# Mutating an antibody Fv against the regulatory protein ArsR

The target is ArsR from Cytophagales, or possibly one domain of it: MRLKNISLNYGMRVFKALSEEARVRILHLLMQNEELCISDLEHILEFTQTKTSRHVTYLKNAGLIGSRKKDQWTFYYVLDEAHEILNQILKFIKKDQNLLRDQEVYEILHSNRELAINKIENNPYRK

The starting binder is an antibody Fv: VH: QVQLVQSGAEVKKPGASVKVSCKASGYDFTDHRINWMRQAPGQGLEWMGWIDPDRGSTKYADKFQGRVTFTLDTSISTAYMELSRLRSDDTAVYYCARALGPTRGALDYWGQGTLVTVSS VL: DVVMTQSPLSLPVTLGQPASISCRSSQSLELLYDKDLLHWYLQKPGQSPQLLIYKASNRFSGVPDRFSGSGSGTDFTLKISRVEAEDVGVYYCMQNLYTPYTFGQGTKLEIK

Binder residues are marked HC (heavy chain) or LC (light chain), and unmarked residues belong to the target. Numbering runs sequentially along each chain, without an antibody scheme.

At the outset, the heavy chain meets strand residues R68 and Y77, and HC R33 forms a salt bridge with D80. The light chain's CDR-L1 loop lies against a helical surface that includes H28, Q32, N87 and L90.

All structures and binding effects here come from computation, not experiment. Each candidate mutates the incumbent, the best design so far, and is compared with it.

## HC R55E/P102V

By the model's reckoning, HC R55E/P102V binds far more weakly than the starting design. HC R55 originally rests against L79, and HC P102 against R68 and Y77. The candidate cannot be placed reliably on the target. Either the charge reversal or the loss of proline's rigidity in CDR-H3 could be responsible.

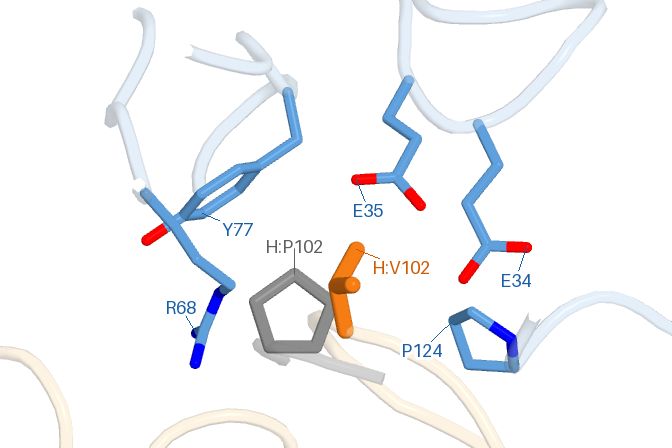
HC P102V is shown with the old side chain in gray, the new one in orange and target residues, including R68 and Y77, in blue. These views use one predicted model apiece and draw its polar contacts as dashes; the description keeps to bonds found in a majority of the models.

## HC D28T and LC K35V/T99S

Given HC D28T and LC K35V/T99S, the model expects improved binding, and this becomes the incumbent. LC T99 only grazes K4, whereas LC S99 makes a backbone hydrogen bond to E84. LC V35 brushes Q32 where the lysine has no stable partner, and HC position 28 stays out of steady contact.

The binder also shifts. CDR-L1 gives up some packing, but HC W50 settles against D80, and HC R104 gains a salt bridge to D80 and a hydrogen bond to H83. This new seating may explain the gain, though no single mutation can be credited.

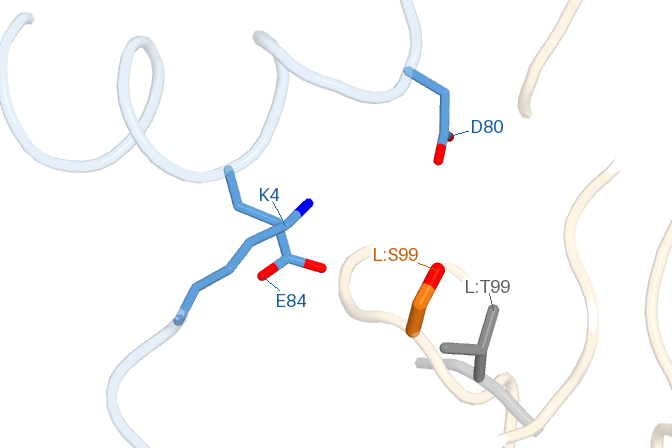
LC T99S is shown with K4, D80 and E84.

## HC R104Q

HC R104Q leaves the Fv a weaker predicted binder. Glutamine preserves the hydrogen bond and packing with H83 but cannot form the salt bridge to D80. New contacts elsewhere, including a hydrogen bond from HC W50 to D80, do not compensate, which suggests that the positive charge matters.

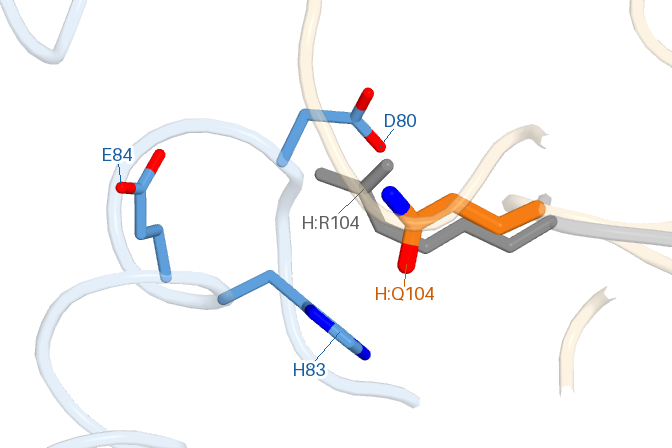
HC R104Q is shown with D80, H83 and E84.

## HC D31Q and LC L31Q

At first look, HC D31Q with LC L31Q seems to hurt predicted binding badly. HC Q31 trades a salt bridge with R68 for packing and backbone hydrogen bonds along R68 to K70. LC Q31 hydrogen-bonds to H83, replacing leucine's light contacts, while neighboring LC L32 and LC Y33 lose backbone bonds to K94 and Q32. The lost charge pair and the loosened loop are both plausible causes.

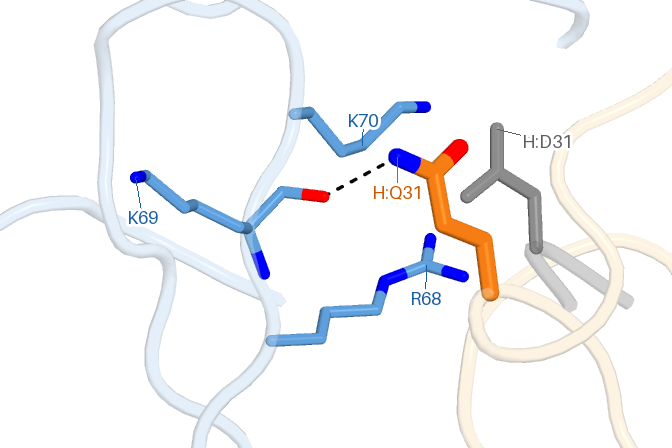
HC D31Q is shown with R68, K69 and K70.

## LC V35D/Y101F

The modelled interface for LC V35D/Y101F is likely worse than the incumbent's. LC D35 turns a glancing contact with Q32 into a hydrogen bond, while LC F101 loses tyrosine's slight contact with D80. The new bond may not repay the cost of stripping water from a carboxylate, or the missing hydroxyl may matter.

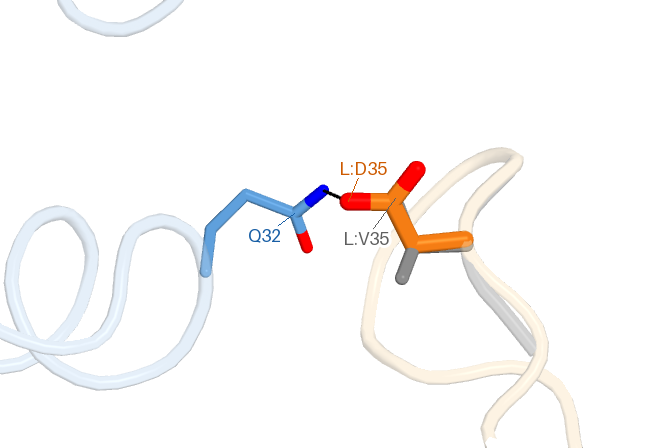
LC V35D is shown with Q32.

## LC S99E/P100Y

The LC S99E/P100Y candidate is predicted to bind about as tightly as the incumbent, which stays. LC E99 exchanges the backbone bond to E84 for a salt bridge with K4, but it also sits near the negative D80, so attraction and repulsion may cancel. LC Y100 loses proline's faint contact with R2.

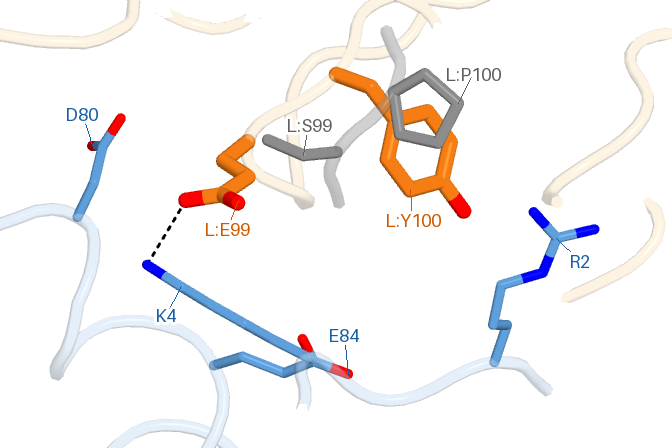
LC S99E/P100Y is shown with R2, K4, D80 and E84.

## HC R55Q and LC Q27Y/L31K

The model rates HC R55Q with LC Q27Y/L31K a much weaker binder. In the incumbent, HC R55 leans on L79, LC Q27 grazes M1, and LC L31 sits loosely among M31, H83, N87 and K91. A lysine near K91 might be unwelcome, but no dependable complex emerges to test that idea.

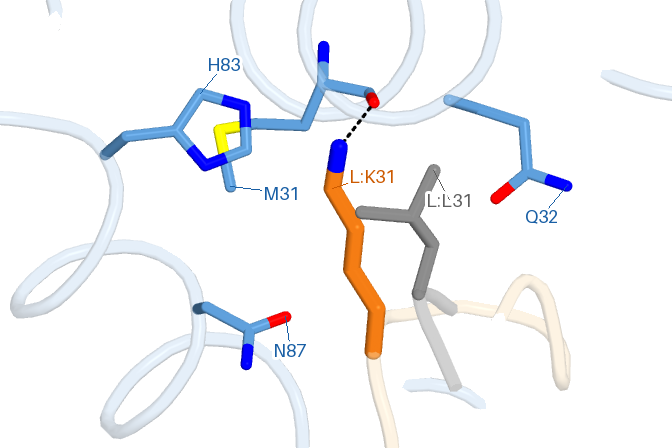
LC L31K is shown with M31, Q32, H83 and N87.

## LC L31D/Y33H/S61T

With LC L31D/Y33H/S61T, expected binding is sharply diminished. LC Y33 normally hydrogen-bonds to H28 and lies against Q32, K94, L100 and Q103, while LC S61 has no lasting contact. The candidate's placement is uncertain, but shrinking that ring while adding a nearby charge could unseat CDR-L1.

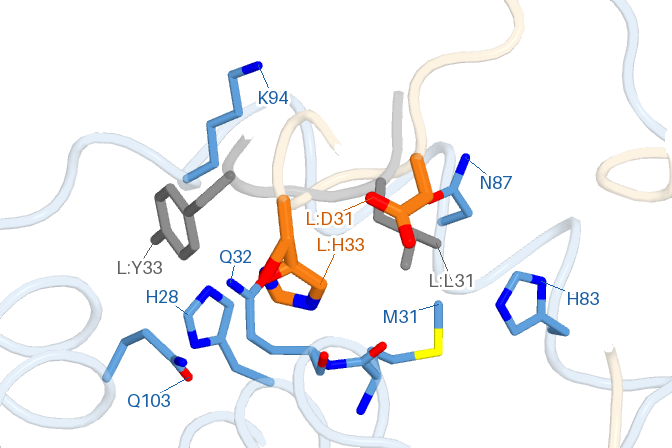
LC L31D/Y33H is shown with target residues including H28, Q32, N87 and K94.

## LC V35W

LC V35W alone makes the Fv a far weaker binder in the prediction. Valine only skims Q32, and with tryptophan the model finds no convincing arrangement. The large indole probably does not fit, since light contact need not mean spare room.

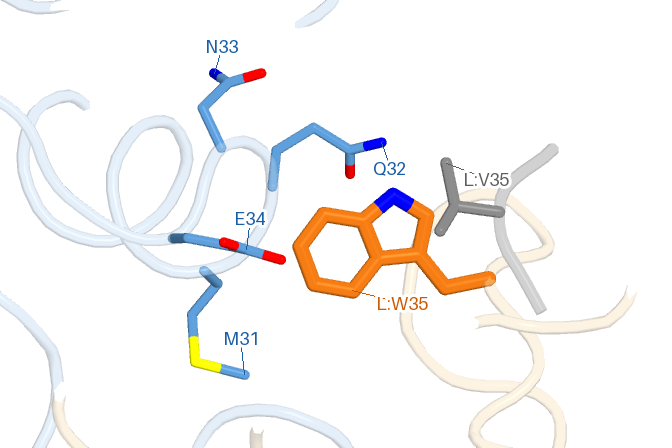
LC V35W is shown with M31, Q32, N33 and E34.

## HC D54I and LC Y33F

HC D54I with LC Y33F appears very damaging to computed binding. Phenylalanine lacks the hydroxyl that probably bonds LC Y33 to H28, and isoleucine puts a hydrophobic group where HC D54 brushes S67, R68 and Y77. With two mutations and no trustworthy structure, the cause remains open.

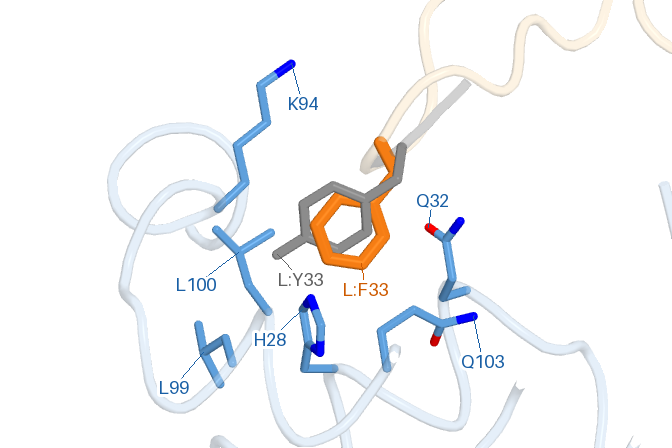
LC Y33F is shown with target residues including H28, Q32 and Q103.

## LC L32Y

The predicted interface for LC L32Y is likely far worse than the incumbent's. Leucine nestles among H28, Q32, L90 and K91, with backbone hydrogen bonds to Q32 and K94. The tyrosine version has no well-defined docking, suggesting that this niche cannot take a longer, rigid ring.

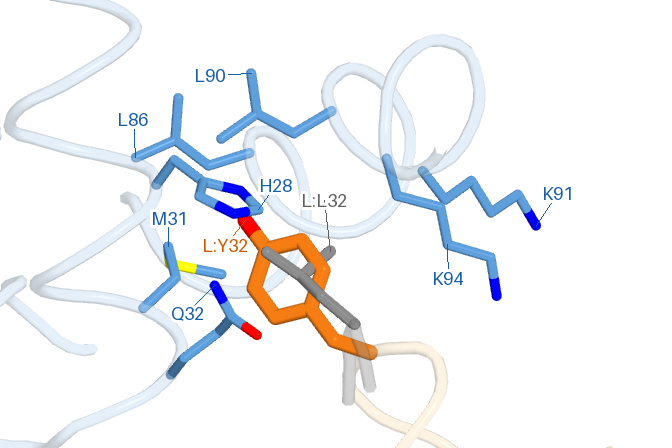
LC L32Y is shown with target residues including H28, L90 and K91.

## LC Y33Q/S61R/L97F

The LC Y33Q/S61R/L97F complex is modelled as about equally tight, so the incumbent stays. LC Q33 retains tyrosine's hydrogen bonds, including the one to H28, but loses packing with K94 and L100. LC F97 presses more closely on H83 and N87 than leucine does, and LC R61 just reaches the P124 region. Tyrosine is thus replaceable in this combination, perhaps because its bonds survive and packing elsewhere compensates.

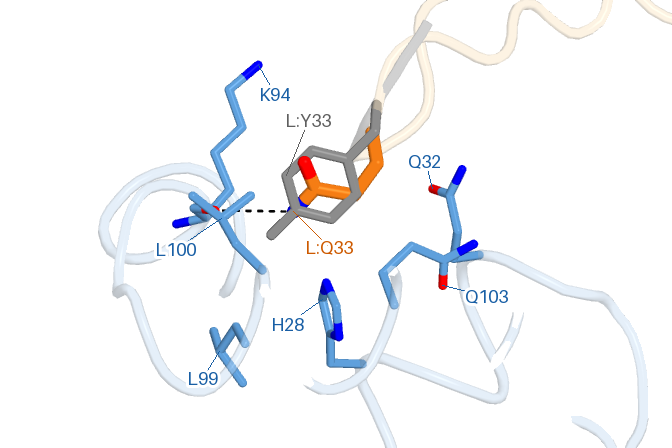
LC Y33Q is shown with target residues including H28, K94 and L100.

## HC G105S

By the model's estimate, HC G105S is a stronger binder, and it becomes the incumbent. Glycine has no steady partner, and serine only grazes Y125, which hardly explains the gain. Elsewhere, HC K59 gains a salt bridge to D80, and HC R104 gains packing with E84 while losing its hydrogen bond to H83. Serine may act indirectly by restricting CDR-H3's flexibility.

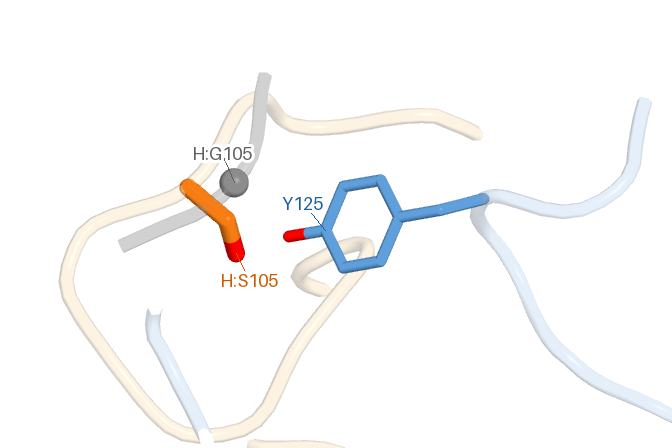
HC G105S is shown with Y125.

## HC D54Q and LC L97Q

Given HC D54Q and LC L97Q, the model expects better binding, and both are carried forward. Each replaces marginal contacts with hydrogen bonds: HC Q54 to Y77 and the S67 backbone, and LC Q97 to H83 and N87. Glutamine's flexible amide, both donor and acceptor, seems suited to these polar partners.

Salt bridges also appear from HC R55 to E81 and from LC E30 to K94, while the one from HC K59 to D80 disappears. Each mutation's share of the gain is unknown.

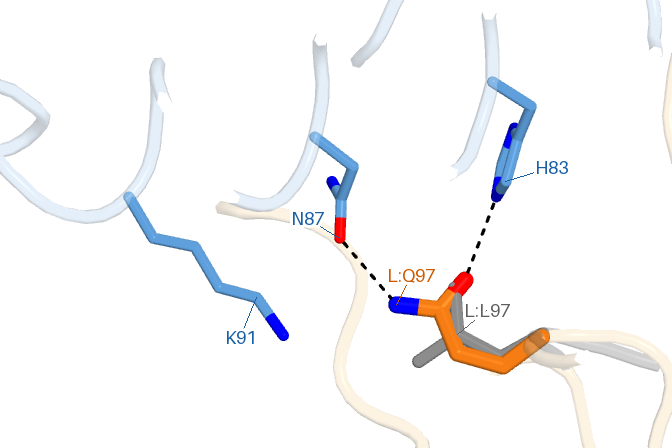
LC L97Q is shown with H83, N87 and K91.

## HC L100I and LC L31Y

HC L100I with LC L31Y leaves a much weaker predicted binder. HC I100 keeps P124 but loses Y125. LC Y31 gains a hydrogen bond to H83 but gives up leucine's packing with Q32 and backbone bond to N87. HC Q54 also loses its hydrogen bonds, so the altered shapes may disturb the wider interface.

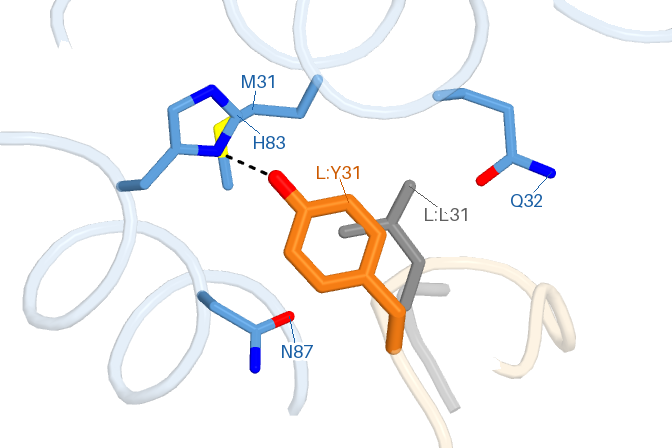
LC L31Y is shown with M31, Q32, H83 and N87.

## HC T103N and LC Y33H/L37S

On a quick read, HC T103N with LC Y33H/L37S seems to cut modelled binding severely. HC N103 leaves threonine's partners, E34 and Y77, for H83. LC H33 still bonds to H28 but loses the backbone-mediated bonds and much of tyrosine's packing, and LC S37 drops a slight contact with H83. The HC Q54 hydrogen bonds and HC R55 salt bridge also vanish, so the damage looks widely spread.

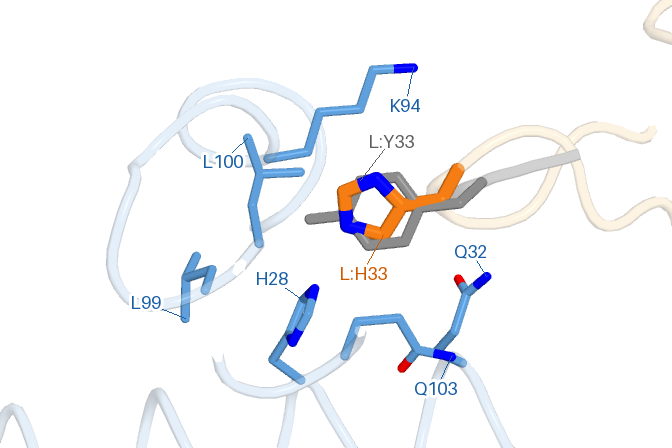
LC Y33H is shown with target residues including H28, Q32 and K94.

## The final design

The best design carries HC D28T/D54Q/G105S and LC K35V/L97Q/T99S, and is predicted to bind far better than the start, with a confidently modelled interface: VH: QVQLVQSGAEVKKPGASVKVSCKASGYTFTDHRINWMRQAPGQGLEWMGWIDPQRGSTKYADKFQGRVTFTLDTSISTAYMELSRLRSDDTAVYYCARALGPTRSALDYWGQGTLVTVSS VL: DVVMTQSPLSLPVTLGQPASISCRSSQSLELLYDVDLLHWYLQKPGQSPQLLIYKASNRFSGVPDRFSGSGSGTDFTLKISRVEAEDVGVYYCMQNQYSPYTFGQGTKLEIK

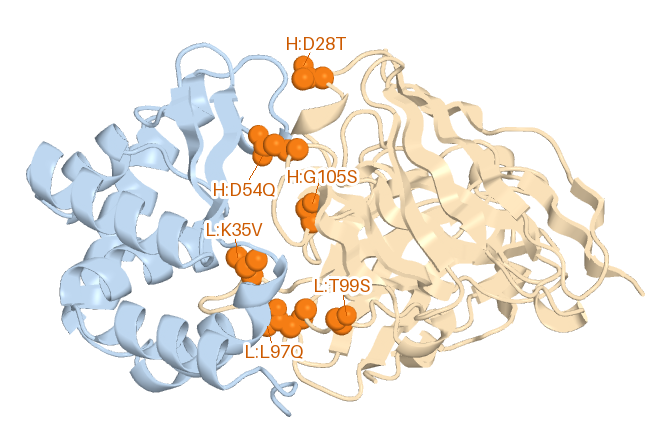
The final complex shows the target in pale blue and the binder in pale orange, with mutated side chains as orange spheres.

## What ArsR wants from a binder

The predictions favor positive charge facing the acidic D80, E81 and E84, supplied by HC R33, HC R55 and HC R104, with the clearest evidence for HC R104. On the helical surface, they favor leucines at LC positions 31 and 32, and a residue at LC position 33 that both packs and hydrogen-bonds to H28. HC L100, HC P102 and HC T103 add packing around Y125, R68 and Y77.

Glutamines at HC position 54 and LC position 97 are favored as a pair, reaching S67 and Y77 on one side and H83 and N87 on the other. Serine is preferred to glycine at HC position 105.

The predictions argue against neutralizing HC R104 or placing bulky aromatics at LC positions 32 and 35. Replacing LC L31 also looks risky: every candidate that does so fares far worse in the model, although always alongside other mutations.